The most distinctive residue of this site was an arginine on one of the target's helices, where a charged, a polar and a greasy side chain from the binder all converged. The target was the small subunit of 3-isopropylmalate dehydratase from Pseudonocardiaceae, and the binder was a helical minibinder of 77 residues. All structures and binding effects here were model predictions, and experiments might show otherwise.

Target sequence: MKPIRTLSGRGVGIRRTSIDTDQIIAARHCLRTTRTGFAEHLFSRWRTEPGFPLDDPAHAGATILFAGTDFGTGSSREHAVWALQDYGFTVVVASRFGDIFADNAVRSGLVPAVVAESSVGALMDVVDANPATEVTVDLAGLTIGAGGVEAPIRMSADTRQRFLDGHDGIDVTLRHEAAIRSYERTHVPISKAPGR

Starting binder: GKEEIIERLFDEYYEVAVELMKQGGLTEDEAMNIVSDAAYYFFEDLVRNGISEEEAEKEFAKLFRELRKEKKEILAQ

Predicted structure:
Amino acid sequence: MKPIRTLSGRGVGIRRTSIDTDQIIAARHCLRTTRTGFAEHLFSRWRTEPGFPLDDPAHAGATILFAGTDFGTGSSREHAVWALQDYGFTVVVASRFGDIFADNAVRSGLVPAVVAESSVGALMDVVDANPATEVTVDLAGLTIGAGGVEAPIRMSADTRQRFLDGHDGIDVTLRHEAAIRSYERTHVPISKAPGR
Amino acid sequence: GKEEIIERLFDEYYEVAVELMKQGGLTEDEAMNIVSDAAYYFFEDLVRNGISEEEAEKEFAKLFRELRKEKKEILAQ
């Protein structure tokens, strides 16, 4: 994976929550043995609906996908990430991702940018109003911005460093993560049932 | 209640992050990793304590901005 510090491009929003991996790419299309060729199957159930944003020529060439919360839930097959990448996306922005989808995205070099739900909505409004607006995702500073709207990205230091340095940043992250994780463990809430 | 939990966790993550950054010898990216992890785990700890995700998102953004400001001041010294 090549190092990534900043990504800029056009955005497109899908205003649906809980988009699962079968909705991203149906299981029958995951039987292929190739790494590529999944773009035409991306969101195929919705591509026939009038007004689906990816089919709007104004959003042609968008590389940054905004979605509702809980993106990439379900069976969490790697093919969902591959379909998004084959279509041309480099970043997906949502307030929460399925854990396995996010892990698969990071491994494949697709940025899973976690941004507050209200901020995702504001950014979608910007790109809906003007599809040519440049969206900038800055992993060095952990911000996303478009059309005067700016928001922080919630990302662990390990994940941030993996994008910044590819696979070679692990040692630096581990020196500081352990101290912060140790503090977190000593402050687990007493009022919660066991199960962290 | 909840406001006391939020204030306590905010102060504790802030103090740990600042202490780590003040140990010196850090590059910009190393200091930013401390900010990133402190705010990241603060959010998770809020949710574990029953704070709504909407409120935890607001508190995350506040801690994130304050730690980035403090990082800039510490590195400028």
């Amino acid at each position: 994976m090549k190092p990534i510090r900043t990504l800029s491009g056009r955005g497109v929003g899908i205003r649906r929550t809980s988009i699962d991996t079968d909705q991203i790419i149906a299981a029958r299309h995951c039987l292929r043995t190739t790494r590529t060729g999944f773009a035409e199957h991306l969101f195929s159930r919705w591509r026939t609906e009038p007004g689906f944003p990816l089919d709007d020529p104004a959003h042609a060439g968008a590389t940054i996908l905004f979605a509702g919360t809980d993106f990439g839930t379900g069976s969490s097959r790697e093919h969902a990430v591959w379909a998004l990448q084959d279509y041309g996306f480099t970043v997906v922005v949502a307030s929460r991702f399925g854990d396995i989808f996010a892990d698969n995205a990071v491994r494949s070099g697709l940025v899973p940018a976690v941004v507050a739900e209200s901020s995702v909505g504001a950014l979608m409004d910007v790109v809906d109003a003007n599809p040519a607006t440049e969206v900038t995702v800055d992993l060095a500073g952990l911000t996303i911005g478009a059309g005067g709207v700016e928001a922080p990205i919630r990302m662990s230091a390990d994940t941030r460093q993996r994008f910044l340095d590819g696979h070679d940043g692990i040692d630096v992250t581990l020196r500081h993560e352990a101290a912060i994780r140790s503090y977190e463990r000593t402050h687990v809430p007493i009022s919660k049932a066991p199960g962290r | 209640g909840k406001e006391e939990i939020i204030e306590r966790l905010f102060d504790e993550y802030y103090e740990v992050a600042v202490e780590l950054m003040k140990q010196g010898g850090l590059t910009e990216d190393e200091a930013m990793n401390i900010v990133s992890d402190a705010a990241y785990y603060f959010f998770e700890d809020l949710v574990r304590n029953g704070i709504s995700e909407e409120e935890a998102e607001k508190e995350f953004a506040k801690l994130f901005r304050e730690l980035r400001k403090e990082k800039k001041e510490i590195l400028a010294q």

That arginine was Arg160. It and every residue numbered above 77 belong to the target, as does Arg5; the rest are the binder's. The binder's first helix lay against Ile180 and Tyr183, its second crossed Arg160 and the Arg154 to Ala157 stretch, and its third covered Leu142 and Pro152. Each design was compared with the parent sequence, the best found up to that point.

## Design 1: positions 37 and 53

Asp37Gln + Glu53Ser was predicted to weaken binding. In the second helix, Gln37 kept the hydrogen bond to the Ala157 backbone and removed a negative charge near Glu177. In the third, however, Ser53 gave up the salt bridge to Arg96. The binder's Ser36 also lost its hydrogen bonds to the target backbone. These losses may have outweighed any relief from repulsion, and neither replacement was kept.

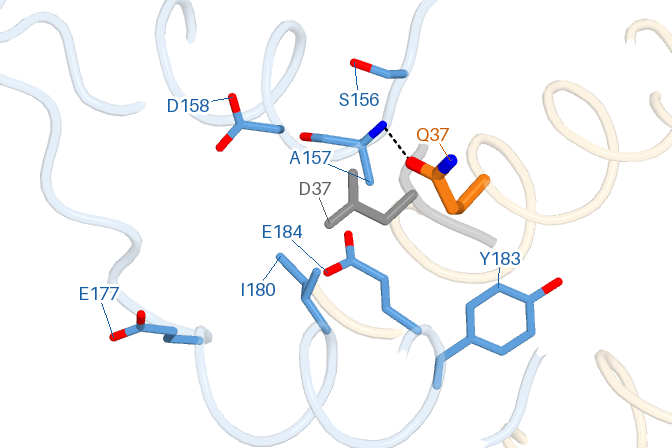
Asp37Gln near target Ala157 and Glu177, with the old side chain gray, the new one orange and target residues blue. These views use one predicted model apiece and draw its polar contacts as dashes; the discussion ignores those that don't recur across predictions.

## Design 2: position 60

Phe60His was favored by the calculation and became the parent sequence. In the third helix, phenylalanine had rested on Pro152 and Arg154, whereas histidine touched only Arg154 in this model. A smaller, more polar ring might suit the edge of a charged side chain, but the contacts alone did not explain the gain.

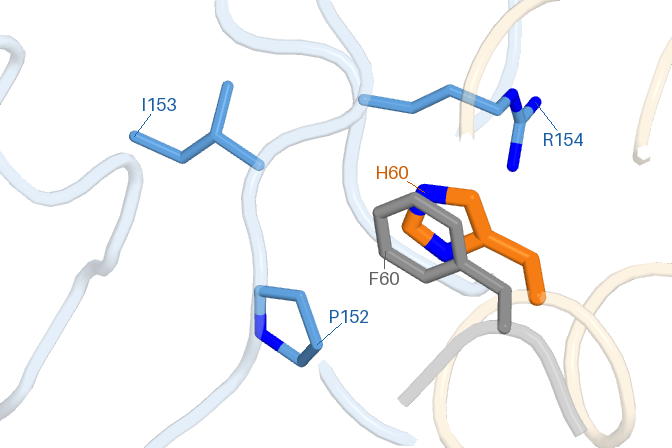
Phe60His beside target Pro152 and Arg154.

## Design 3: positions 57 and 64

Glu57Asp + Phe64His was predicted to bind more weakly, and was dropped. Asp57 stayed against Ala116 but traded a hydrogen bond to the Glu117 backbone for a salt bridge with Arg154. His64 still touched Pro152, but replaced hydrophobic contact with Leu142 by hydrogen bonds to the Gly141 and Leu142 backbone. The binder also shifted. New polar bonds must repay the cost of shedding water, and perhaps these did not.

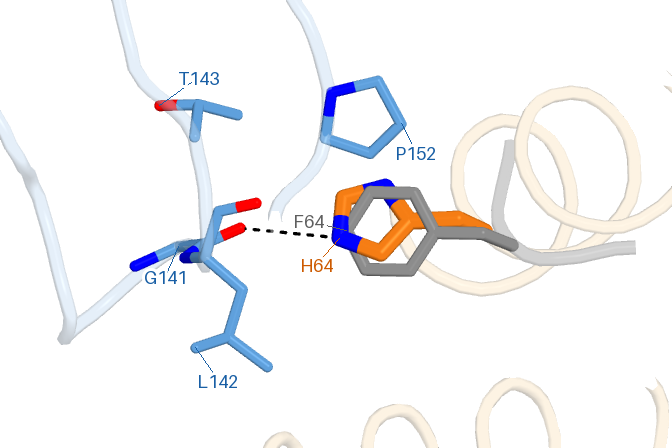
Phe64His among target Gly141, Leu142, Thr143 and Pro152.

## Design 4: positions 36 and 65

Ser36Ala + Arg65Tyr was predicted to strengthen binding, and both replacements were carried forward. Ala36 still sat against Ala157, without serine's hydrogen bonds to the Met155 and Ala157 backbone. Tyr65, in the third helix, kept the contact with Pro152 and added a hydrogen bond to Glu150. As the binder repositioned, Phe64 reached Thr143 and Arg68 bonded to the Gly141 backbone. Better seating of the third helix was a plausible cause, though neither replacement could be credited alone.

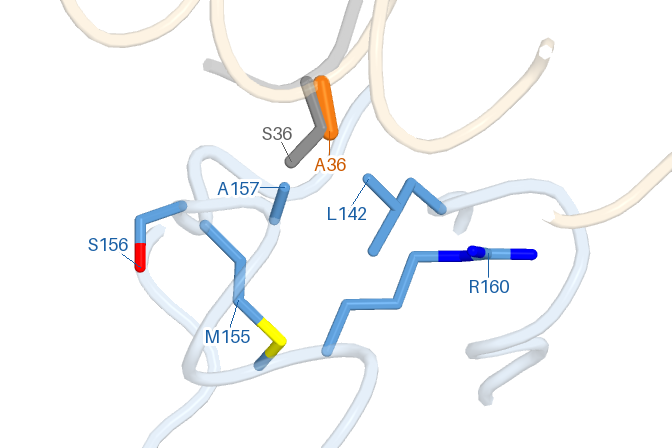
Ser36Ala near target Met155, Ser156 and Ala157.

## Design 5: position 65

Tyr65Phe left predicted binding about the same, so tyrosine stayed. Removing the hydroxyl ended the hydrogen bond to Glu150, but the ring lay against Thr143, Glu150 and Pro152. This suggested that aromatic contact with the target's strands could do the job without that bond.

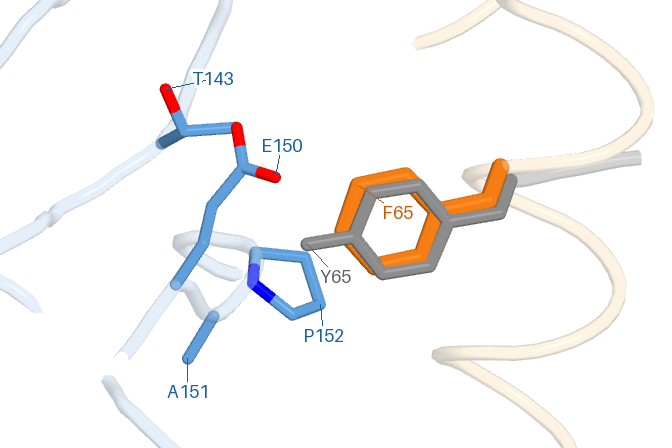
Tyr65Phe against target Thr143, Glu150 and Pro152.

## Design 6: positions 13 and 49

Tyr13His + Asn49Val made little difference to the calculation and was not adopted. In the first helix, Tyr13 had covered Ile180 and Glu184; histidine instead hydrogen-bonded to Tyr183 and touched His187. Val49 found Ile190, where asparagine had lacked a steady partner. The binder moved, gaining contacts such as Leu9 with Ile190 while losing others, including Leu20 with Ile180 and Ile34 with His176. The exchanges apparently balanced out.

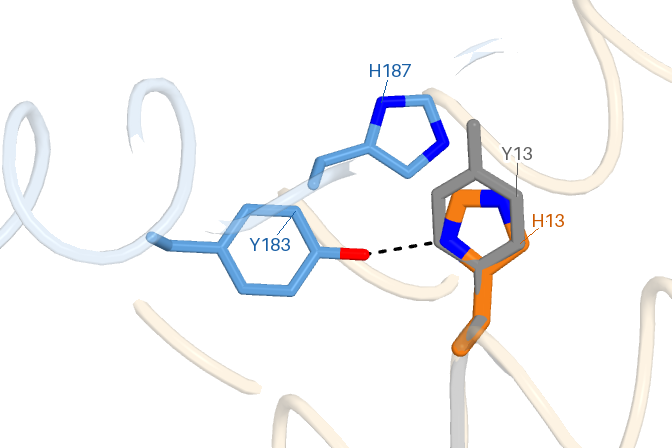
Tyr13His near target Tyr183 and His187, with the old binder laid onto the new pose.

## Design 7: position 64

Phe64Trp was disfavored by the calculation, and phenylalanine remained. Tryptophan touched the same Leu142, Thr143 and Pro152, but the binder's Ala61 lost contact with Pro152 and Tyr65 lost its bond to Glu150. The larger ring probably disturbed its neighbors without reaching anything new.

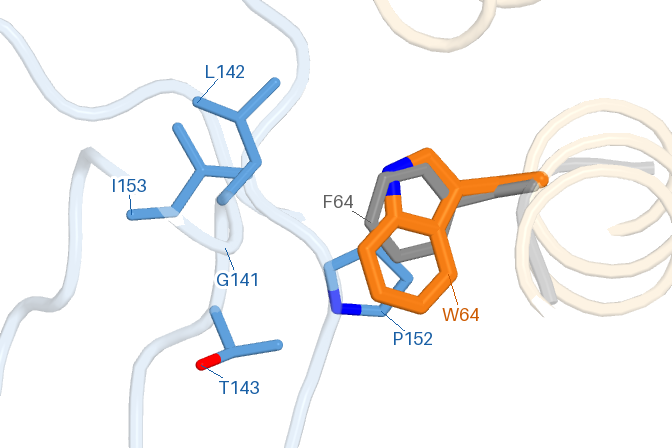
Phe64Trp beside target Leu142, Thr143 and Pro152.

## Design 8: positions 37 and 48

Asp37Arg + Arg48Asp was predicted to bind far more weakly and was discarded. Arginine might seem a good match for nearby Glu177, but Arg37 formed no salt bridge and lost the hydrogen bond to the Ala157 backbone. Asp48 gave up the salt bridge to Glu184. The binder's Asp29 and Asn33 also lost hydrogen bonds to Arg160, suggesting that the disruption had spread along the second helix.

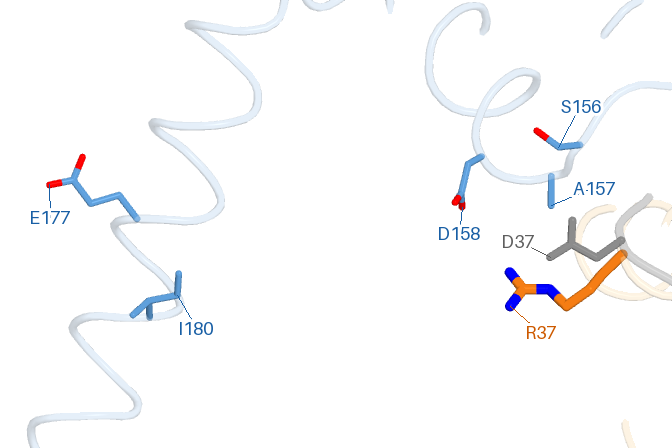
Asp37Arg near target Ala157 and Glu177.

## Design 9: positions 38 and 60

Ala38Gly + His60Val was strongly disfavored by the calculation, leaving the parent sequence unchanged. Ala38 had only grazed Ile180, while His60 lay against both Pro152 and Arg154 in the current parent. The variant could not be placed reliably, so its contacts were unknown. Glycine tends to destabilize helices, and valine is short and a poorer helix former, so either could have contributed.

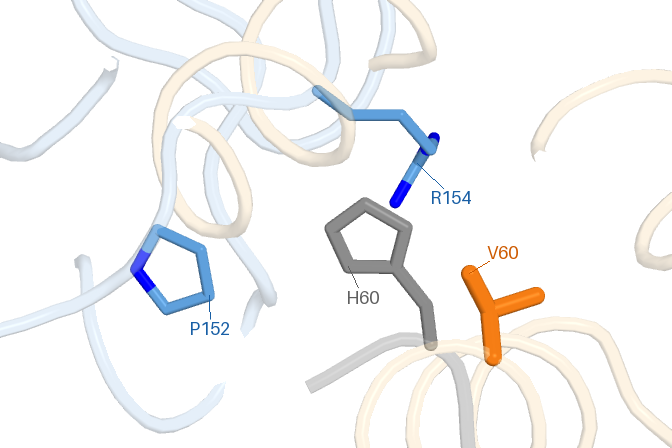
His60Val near target Pro152 and Arg154, with the variant laid onto the earlier design's pose.

## Design 10: positions 8 and 13

Arg8Val + Tyr13Trp was predicted to weaken binding greatly and was set aside. Arg8 had made no lasting target contact, and Tyr13 had rested on Ile180 and Glu184. No dependable binding arrangement emerged. Tryptophan may have been too bulky, or valine may have unsettled the first helix.

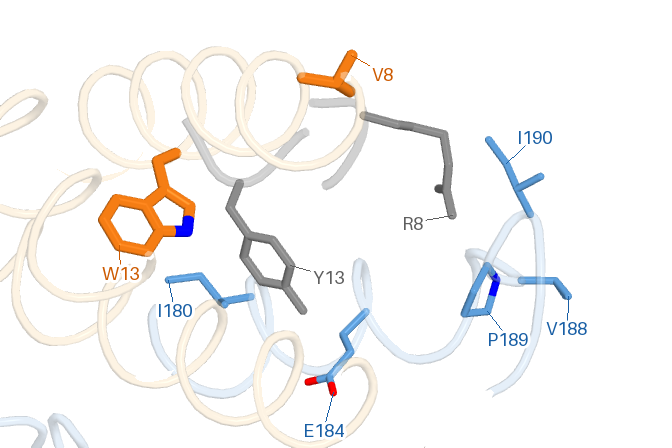
Arg8Val + Tyr13Trp near target Ile180, Glu184 and Ile190, with the variant laid onto the earlier design's pose.

## Design 11: positions 33 and 57

Asn33Thr + Glu57Asp was predicted to bind more weakly and was not kept. Asn33, in the second helix, had hydrogen-bonded to Arg160, Gln161 and Thr173; threonine retained only a contact with Ala157. Asp57 again swapped the Glu117 backbone for Arg154. The binder shifted, and Asp29 lost its backbone hydrogen bond to Arg160. Losing the amide's network was a likely cost, although Asp57 was never tested alone.

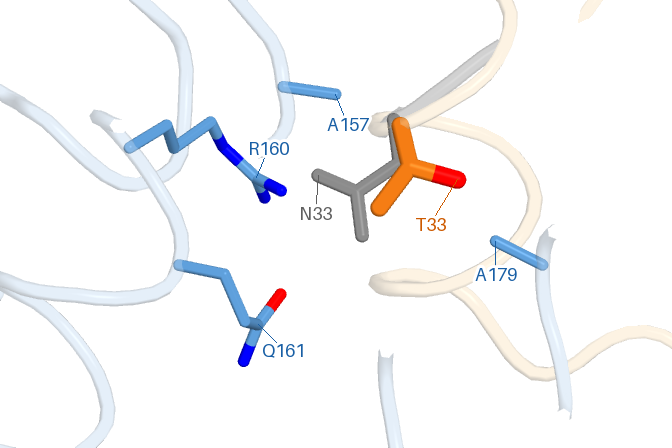
Asn33Thr near target Ala157, Arg160 and Gln161, with the old binder laid onto the new pose.

## Design 12: position 12

Glu12Gln was about neutral in the calculation, so glutamate stayed. This first-helix side chain moved from Tyr183 and His187 to Glu184. Neither its charge nor its exact partner appeared to matter much.

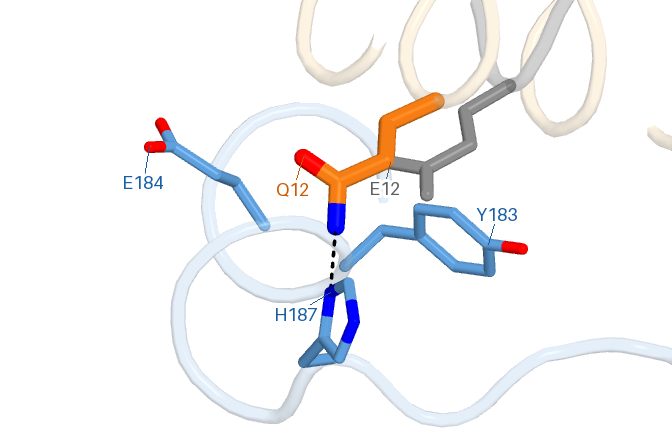
Glu12Gln near target Tyr183, Glu184 and His187.

## Design 13: positions 33 and 34

Asn33Gln + Ile34Thr was heavily disfavored by the calculation and was dropped. The parent had Asn33 in its hydrogen-bond network and Ile34 against His176, but the variant's position on the target was too uncertain to interpret. Glutamine's extra length might have misplaced the amide, while threonine offered less hydrophobic surface.

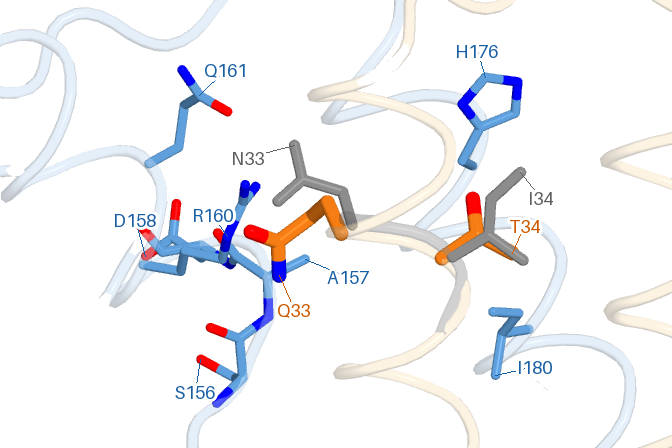
Asn33Gln + Ile34Thr near target Arg160, Gln161 and His176, with the variant laid onto the earlier design's pose.

## Design 14: positions 32 and 57

Met32Asp + Glu57His was predicted to bind much more weakly, and the parent sequence stood. Met32, in the second helix, had lain against Gly141, Leu142 and Arg160; aspartate made only a salt bridge with Arg160. His57 stayed on Ala116 and bonded to the backbone of Ser95 instead of Glu117. The shifted binder gained contacts, including a salt bridge from Glu44 to Arg154, but lost the links from Asp29 to Arg5 and Tyr65 to Glu150. The new ion pairs probably could not replace methionine's hydrophobic fit, though His57 may have shared the blame.

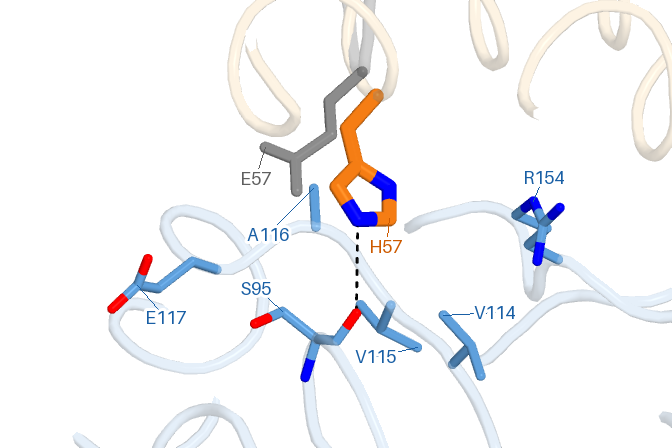
Glu57His near target Ser95, Ala116 and Glu117.

## Design 15: position 48

Arg48Lys produced no clear change in predicted binding and was not adopted. Lysine did not maintain the salt bridge to Glu184, and Glu12 lost contact with Tyr183. That bridge therefore seemed dispensable, at least while position 48 stayed positive.

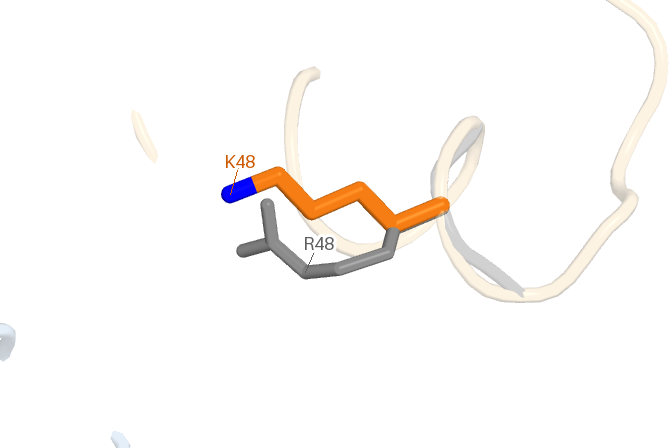
Arg48Lys, with the old binder laid onto the new pose and no target residue close enough to draw.

## What the predictions favored

The best design carried Ser36Ala + Phe60His + Arg65Tyr. It was predicted to bind far more tightly than the starting binder, with a confidently modelled interface.

Final binder: GKEEIIERLFDEYYEVAVELMKQGGLTEDEAMNIVADAAYYFFEDLVRNGISEEEAEKEHAKLFYELRKEKKEILAQ

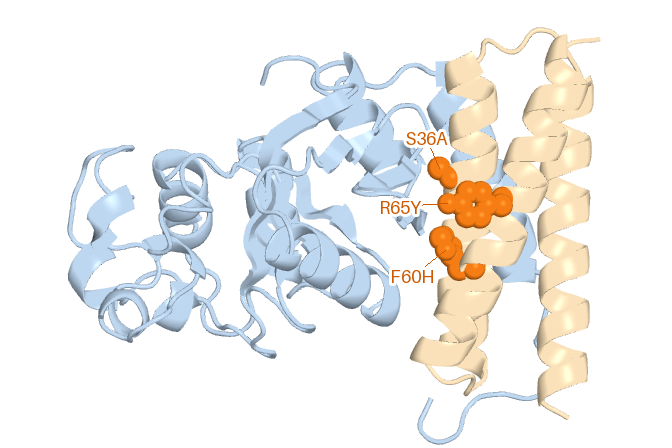
The final complex, with the target pale blue, the binder pale orange and the side chains that differ from the start as orange spheres.

Around target Arg160, the predictions favored keeping an acid at binder position 29, a hydrophobic methionine at 32 and a short amide at 33. Small Ala36 and hydrogen-bonding Asp37 sat against Ala157, and Glu53 and Glu57 held the Arg96 and Glu117 region. Much of this rested on paired replacements or untested contacts, so individual contributions remained uncertain.

On the patch from Leu142 to Arg154, the calculation favored rings of the proper size: histidine at 60, phenylalanine at 64, and tyrosine or phenylalanine at 65. The first helix supplied nonpolar cover for Ile180 and Tyr183, and positions 12 and 48 tolerated conservative replacements.

The predictions argued against tryptophan at 64 and, less directly, against tryptophan at 13, charge reversals at 37 and 48, helix-weakening residues, and trading hydrophobic contact for polar bonds at 32 or 64.